# Varying a minibinder against the E9imm peptide

The target is the E9imm peptide from Thermoactinomyces.

Target sequence: MDKFIKSKEELIVTVRKLINVEFSEEEETEILSLLEKSVPDFKELMRLIYWSDNKLTPEEIVEKVLRYQPIIIPPPSDD

Starting binder: SNLEYSVRDVAAALIHRQYIKYGVDFNEEEKEIALQLFLERAERLGFPNVSVEEGRRLVEEAIAVLRQ

In silico complex, binder last:
Amino acid sequence: MDKFIKSKEELIVTVRKLINVEFSEEEETEILSLLEKSVPDFKELMRLIYWSDNKLTPEEIVEKVLRYQPIIIPPPSDD
Amino acid sequence: SNLEYSVRDVAAALIHRQYIKYGVDFNEEEKEIALQLFLERAERLGFPNVSVEEGRRLVEEAIAVLRQ
């Protein structure tokens, strides 16, 4: 079980599956926990997925949520 | 670790699922069924003290968003 979503593409696929209800109830709970740990503005993500009346694609949702990034200390292991 | 949902988000996810996956359009009987499903799920997710009155309000709020 991965602790983080590691790419923008993986995040877009995950959001699409949430919107289209492709996860079981139990899988959904686990996926939302994973997103909470992986996405800096998880509350905005939830708002855009479930509480917004706009017609954003999963890609647009992810781009909007990732546009603001809080100050994060980068891991030292990669260039 | 446990997901830190708000109880509003639990309701929204459930209502979204009922609409998208099962085509539920939330007549009065369907709202009552959705309320019971929500109270059961909220309890399992760590919100055992949601009253029927609060549950109904949250369910109707989530349905209203779908209809915008």

Every structure and binding outcome here comes from computation, and none has been measured in an experiment.

## Contacts around target Glu28 and Trp51

The first variant combines R17Y and A62M. In its parent, the starting binder, Arg17 on helix 1 forms a salt bridge with target Glu28, hydrogen bonds to the backbone of Phe23 and Ser24, and rests against Val21 and Glu25. Binder Ala62, on helix 3, only grazes target Trp51. The pair appears detrimental to predicted binding and is dropped.

Tyr17 still bonds to the target backbone, and Met62 reaches target Tyr50 and Trp51. However, the salt bridge is gone, as is a hydrogen bond from binder Asp9 to target Trp51. The lost charge is a plausible cause, though the two mutations are not separated here.

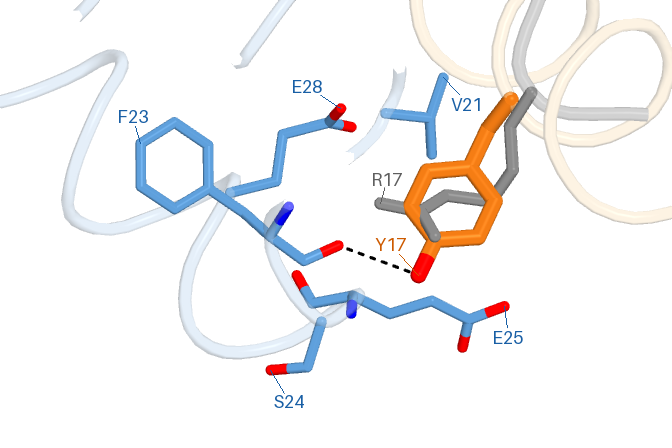
R17Y beside target Val21, Phe23, Ser24, Glu25 and Glu28, with the old side chain gray, the new one orange and target residues blue. In every panel, a dashed line is a polar contact in that particular model; the description keeps to bonds found in a majority of the models.

A62F alone puts a ring in place of the methyl group near target Trp51. With it in place, predicted binding stays about level, and the parent keeps alanine. Phe62 lies against target Tyr50 and Trp51, but extra contact there seems to bring little.

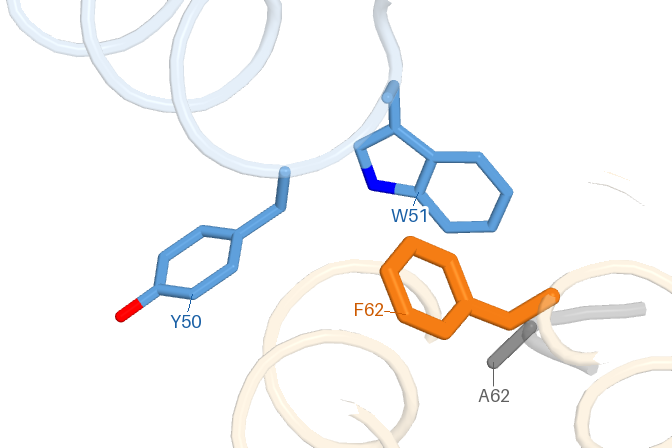
A62F beside target Tyr50 and Trp51.

## The N-terminal loop and helix 1

E4W changes a binder loop residue that makes a backbone hydrogen bond to target Glu36 while holding a like charge close to it. This mutation is expected to strengthen the complex, and the variant becomes the parent. Trp4 touches target Ser33, Glu36 and Phe42. Relief of charge repulsion probably helps, and the new packing may too.

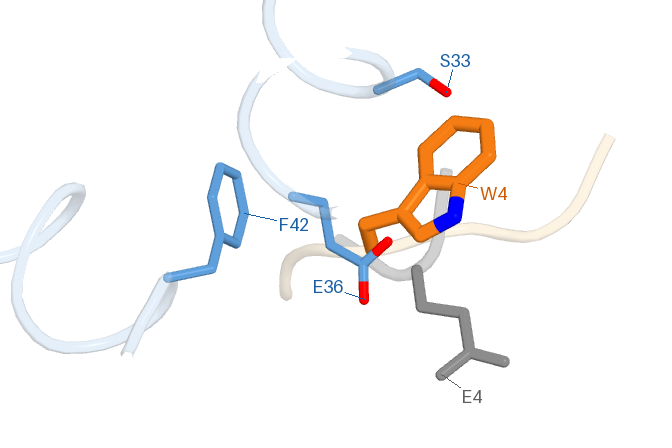
E4W with target Ser33, Glu36 and Phe42.

Next come A12G and A13M on helix 1. Both alanines touch target Tyr50, and Ala12 also meets target Trp51. Think of the pair as a predicted upgrade to binding; both are carried forward.

Met13 stretches across target Glu28, Leu32, Met46 and Tyr50, while Gly12 makes little contact. Binder His16 gains a hydrogen bond to the backbone of target Leu18, binder Ala62 and Val65 settle against target Trp51 and Ser52 respectively, and binder Asp9 loses its bond to Trp51. Flexible methionine filling a mostly nonpolar patch is an attractive explanation, but neither mutation is tested alone.

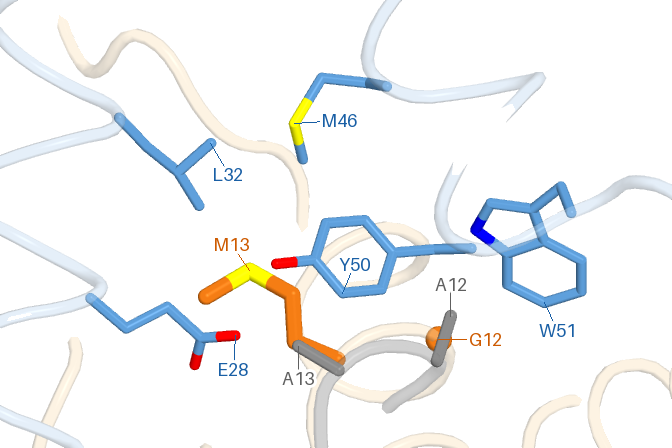
A13M and A12G with target Glu28, Leu32, Met46, Tyr50 and Trp51.

## Charged side chains along the binder

R41Q and A62Y arrive together. Binder Arg41, on helix 2, leans on target Glu25 and forms a salt bridge with it, while binder Ala62 touches target Trp51. The resulting variant is modelled as a far looser binder than the parent and is set aside.

Tyr62 contacts target Tyr50 and Trp51 and bonds to the Tyr50 backbone, but Gln41 has no lasting hold on the target. Binder Trp4 and Met13 also lose some packing. Since a ring at position 62 was tolerated earlier, suspicion falls mainly on the missing arginine.

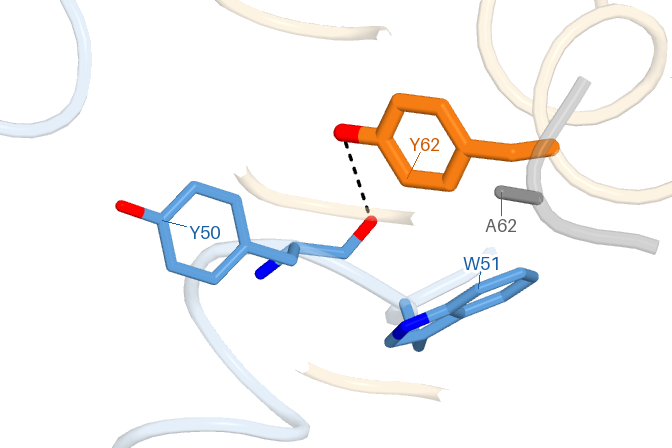
A62Y beside target Tyr50 and Trp51.

D9N turns binder Asp9, which sits against target Met46, into a neutral amide of similar shape. It appears strongly detrimental to predicted binding, so aspartate stays. Asn9 still touches Met46, although binder Trp4 slips off target Ser33 and Met46, and binder His16 loses its bond to target Leu18. The local contacts do not explain so large a drop.

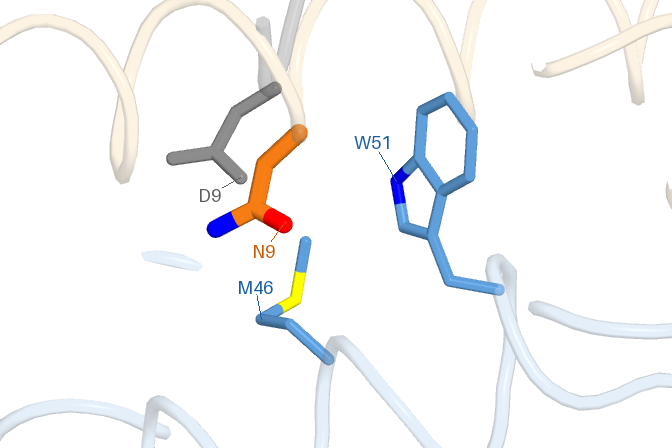
D9N with target Met46 and Trp51.

R8K and Q68K place lysines where binder Arg8 meets target Trp51 and the binder's terminal Gln68 meets target Asp53. With both in place, computed binding hardly moves, and neither is kept. Each lysine retains its predecessor's partner. Lys8 adds a backbone hydrogen bond to Trp51, while the bond from binder His16 to target Leu18 disappears. Lys68 forms no salt bridge with Asp53, which may be why its charge brings no evident gain.

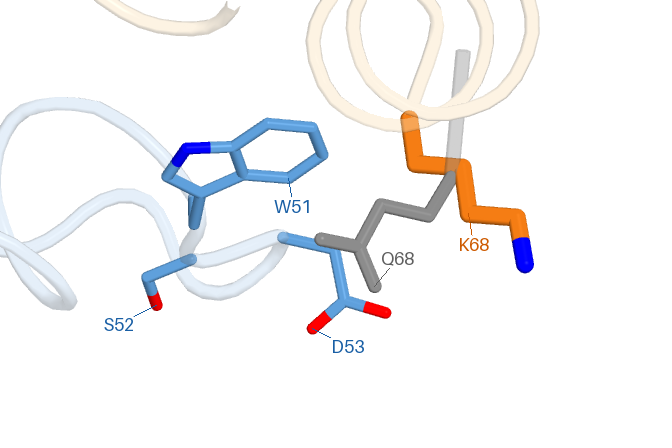
Q68K near target Trp51, Ser52 and Asp53.

## The target's Val21 to Glu28 stretch

R17M replaces the binder arginine that links to target Glu28 and the nearby backbone, and A62W enlarges the alanine against target Trp51. Note that this pair is expected to weaken the complex greatly, so the parent stands. The variant cannot be placed reliably on the target, leaving no contacts to interpret.

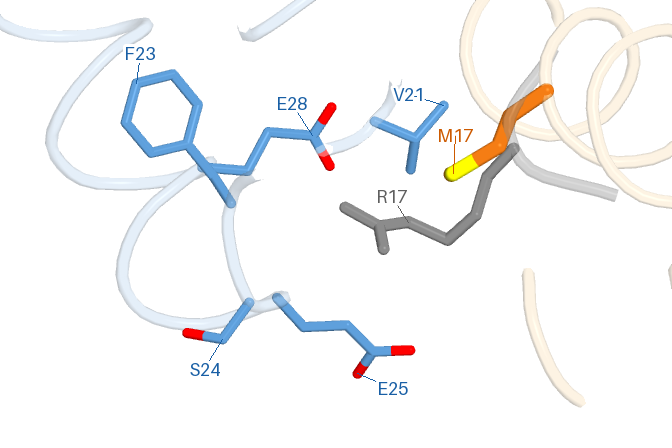
R17M with target Val21, Phe23, Ser24, Glu25 and Glu28.

R17Y returns at the same arginine, now with Q68A, which trims the side chain touching target Asp53. Think of this combination as a large predicted downgrade; it is discarded. Tyr17 touches target Val21 and Glu25 without hydrogen bonds or a salt bridge, and Ala68 loses regular contact. Either could contribute, but the polar bonds at position 17 look like the greater loss.

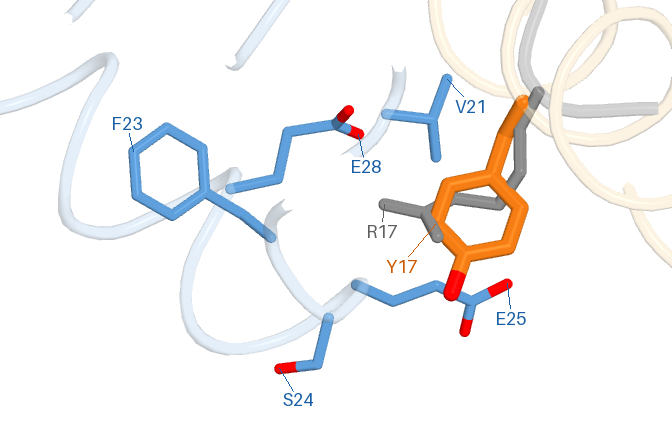
R17Y with target Val21, Phe23, Ser24, Glu25 and Glu28.

R17T changes only that arginine, with its links to target Phe23, Ser24 and Glu28. The result is predicted to bind much more loosely than the parent, and Arg17 stays. Thr17 reaches only target Val21, and binder Trp4 and His16 lose their contacts with target Met46 and Leu18 respectively. The site seems to need arginine's combination of length, positive charge and hydrogen bond donors, which tyrosine and methionine also lack.

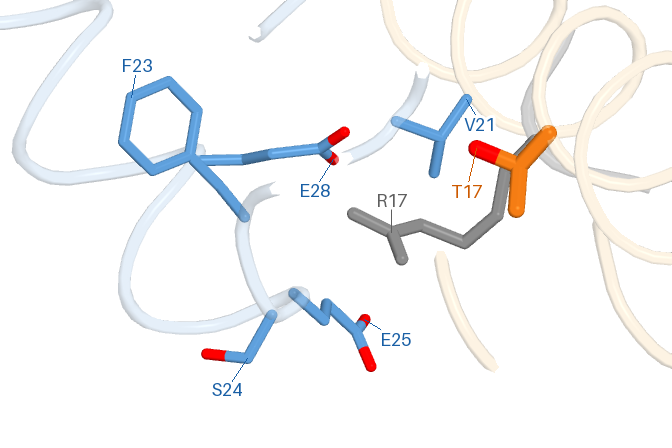
R17T with target Val21, Phe23, Ser24, Glu25 and Glu28.

## Along the target helix bearing Thr29

W4P alters the binder's loop, where Trp4 now spreads over target Thr29, Leu32, Ser33, Glu36, Phe42 and Met46. It appears beneficial to predicted binding, and Pro4 joins the parent.

Proline keeps only Ser33, Glu36 and Phe42, but neighboring binder Tyr5 takes over the rest, hydrogen bonding to Thr29 and lying against Leu32 and Met46. Binder His16 and Val65 let go of target Leu18 and Ser52. Proline may stiffen the loop and leave room for Tyr5 while, like tryptophan, avoiding a negative charge near Glu36.

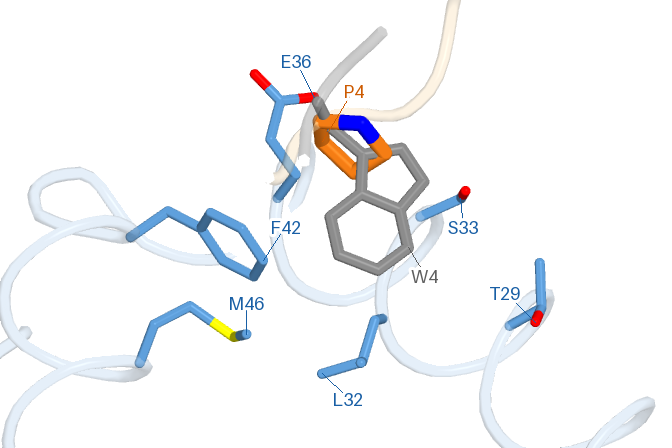
W4P with target Thr29, Leu32, Ser33, Glu36, Phe42 and Met46.

R41K and L45R both lie on helix 2. In this parent, Arg41 touches target Glu25 and bonds to its backbone, and Leu45 just brushes target Thr29. With the pair in place, predicted binding falls, so neither is adopted.

Lys41 forms salt bridges with target Glu25 and Glu28, and Arg45 bonds to Thr29 and the Glu25 backbone. Yet binder Tyr5 loses its hold on target Thr29 and Met46. Arg45 may compete with Tyr5 for Thr29, a reminder that new bonds can displace existing ones.

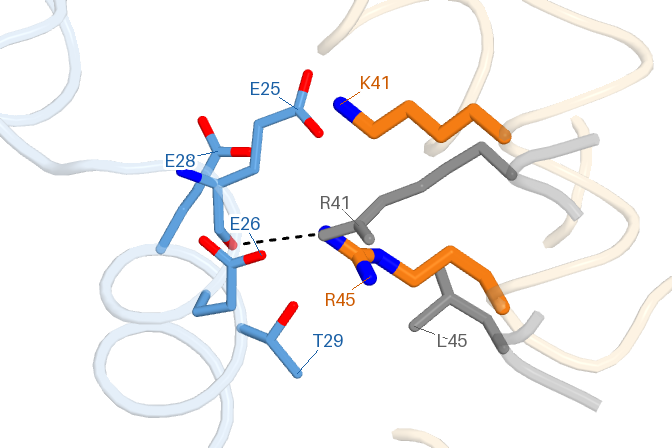
R41K and L45R with target Glu25, Glu26, Glu28 and Thr29.

## Neighbors of target Trp51 and Glu25

E61M and A62M replace two helix 3 residues that rest on target Trp51. They are expected to weaken the complex and are left behind. Both methionines touch Trp51, and Met62 adds target Tyr50. Elsewhere, binder Tyr5 and Asp9 lose their hydrogen bonds to the target, and binder Met13 leaves target Glu28. The pair may shift how the binder sits.

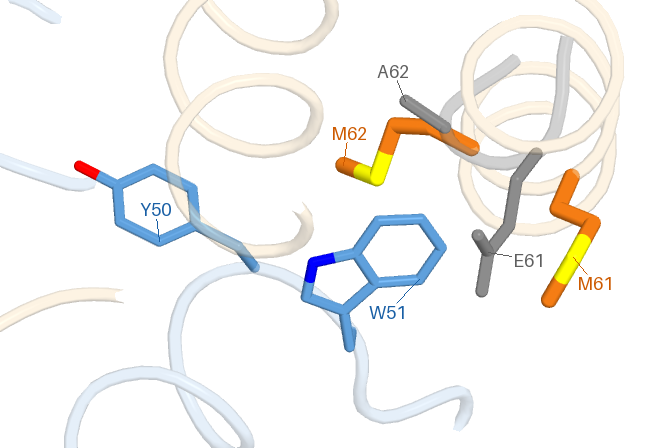
A62M and E61M beside target Tyr50 and Trp51.

D9L puts a hydrophobic side chain at binder Asp9, which in this parent touches target Met46 and again hydrogen bonds to Trp51. Think of it as a steep downgrade in modelled binding; the parent is unchanged.

Leu9 nestles against target Phe42, Met46 and Tyr50, but its side chain cannot hydrogen bond. The binder's loop also rearranges: Pro4 leaves target Glu36 and Phe42, and Tyr5 trades its bond to target Thr29 for contact with Phe42 and Lys43. Together with D9N, this suggests that the carboxylate helps maintain the loop's fit, perhaps indirectly.

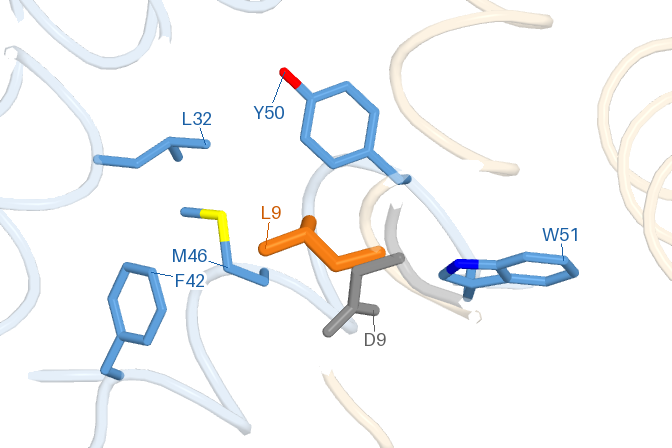
D9L with target Leu32, Phe42, Met46, Tyr50 and Trp51.

R41V shortens the binder arginine that lies against target Glu25 and bonds to its backbone. This variant is computed to be a far looser binder than the parent and is not kept. Val41 makes no stable contact, binder Tyr5 and Asp9 lose their hydrogen bonds to the target, and binder Met13 parts from target Glu28. As R41Q also hinted, this acidic patch probably calls for a long, positive side chain.

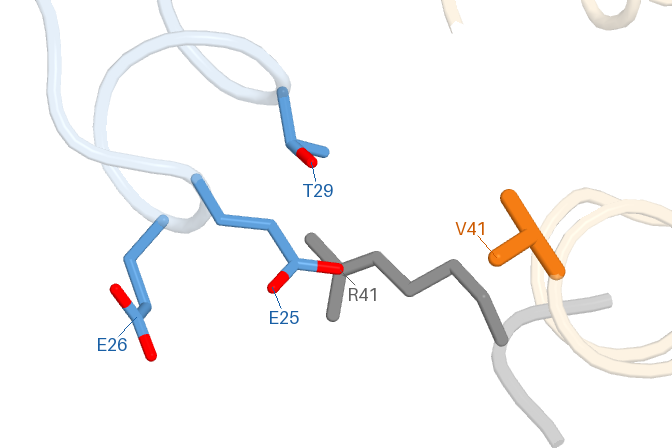
R41V near target Glu25, Glu26 and Thr29.

E61Y puts an aromatic ring where binder Glu61 touches target Trp51. It appears inconsequential for predicted binding, and glutamate remains. Tyr61 simply keeps the same contact, suggesting a fairly tolerant position.

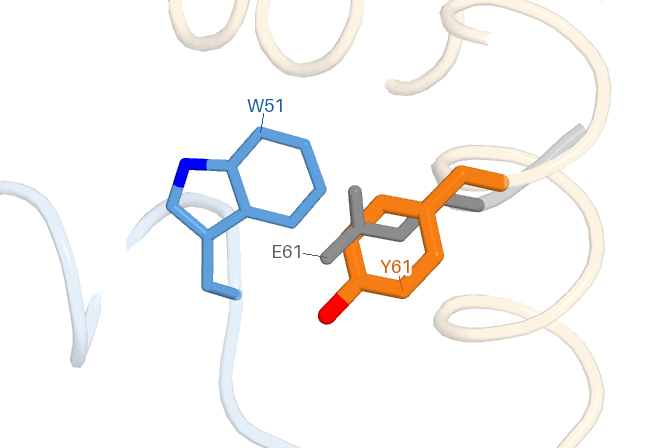
E61Y beside target Trp51.

## The whole interface

The best design overall is the W4P variant, which differs from the start by E4P, A12G and A13M. It is predicted to bind far better than the start, with a confidently modelled interface.

Final sequence: SNLPYSVRDVAGMLIHRQYIKYGVDFNEEEKEIALQLFLERAERLGFPNVSVEEGRRLVEEAIAVLRQ

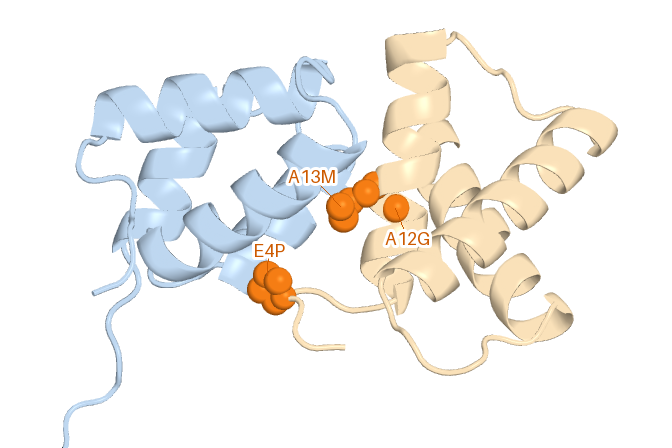
The final complex, with the target pale blue, the binder pale orange and side chains that differ from the start as orange spheres.

The predictions favor arginine at binder positions 17 and 41, facing the target's acidic Glu25 and Glu28 region, and aspartate at position 9, by target Met46 and Trp51. Every variant replacing one of these fares worse, even with a close relative such as asparagine at 9. They also favor methionine at 13, paired with glycine at 12, reaching toward target Leu32, Met46 and Tyr50. Position 4 does best uncharged, with proline ahead of tryptophan and binder Tyr5 free to reach target Thr29. Binder His16, Ile20 and Lys21 cover target Ile19 to Val21 but remain untested.

The same predictions argue against placing an acid beside target Glu36 or displacing binder Tyr5. They show no reward for bulkier side chains at binder positions 61 and 62, where modest contact with target Trp51 seems to be enough.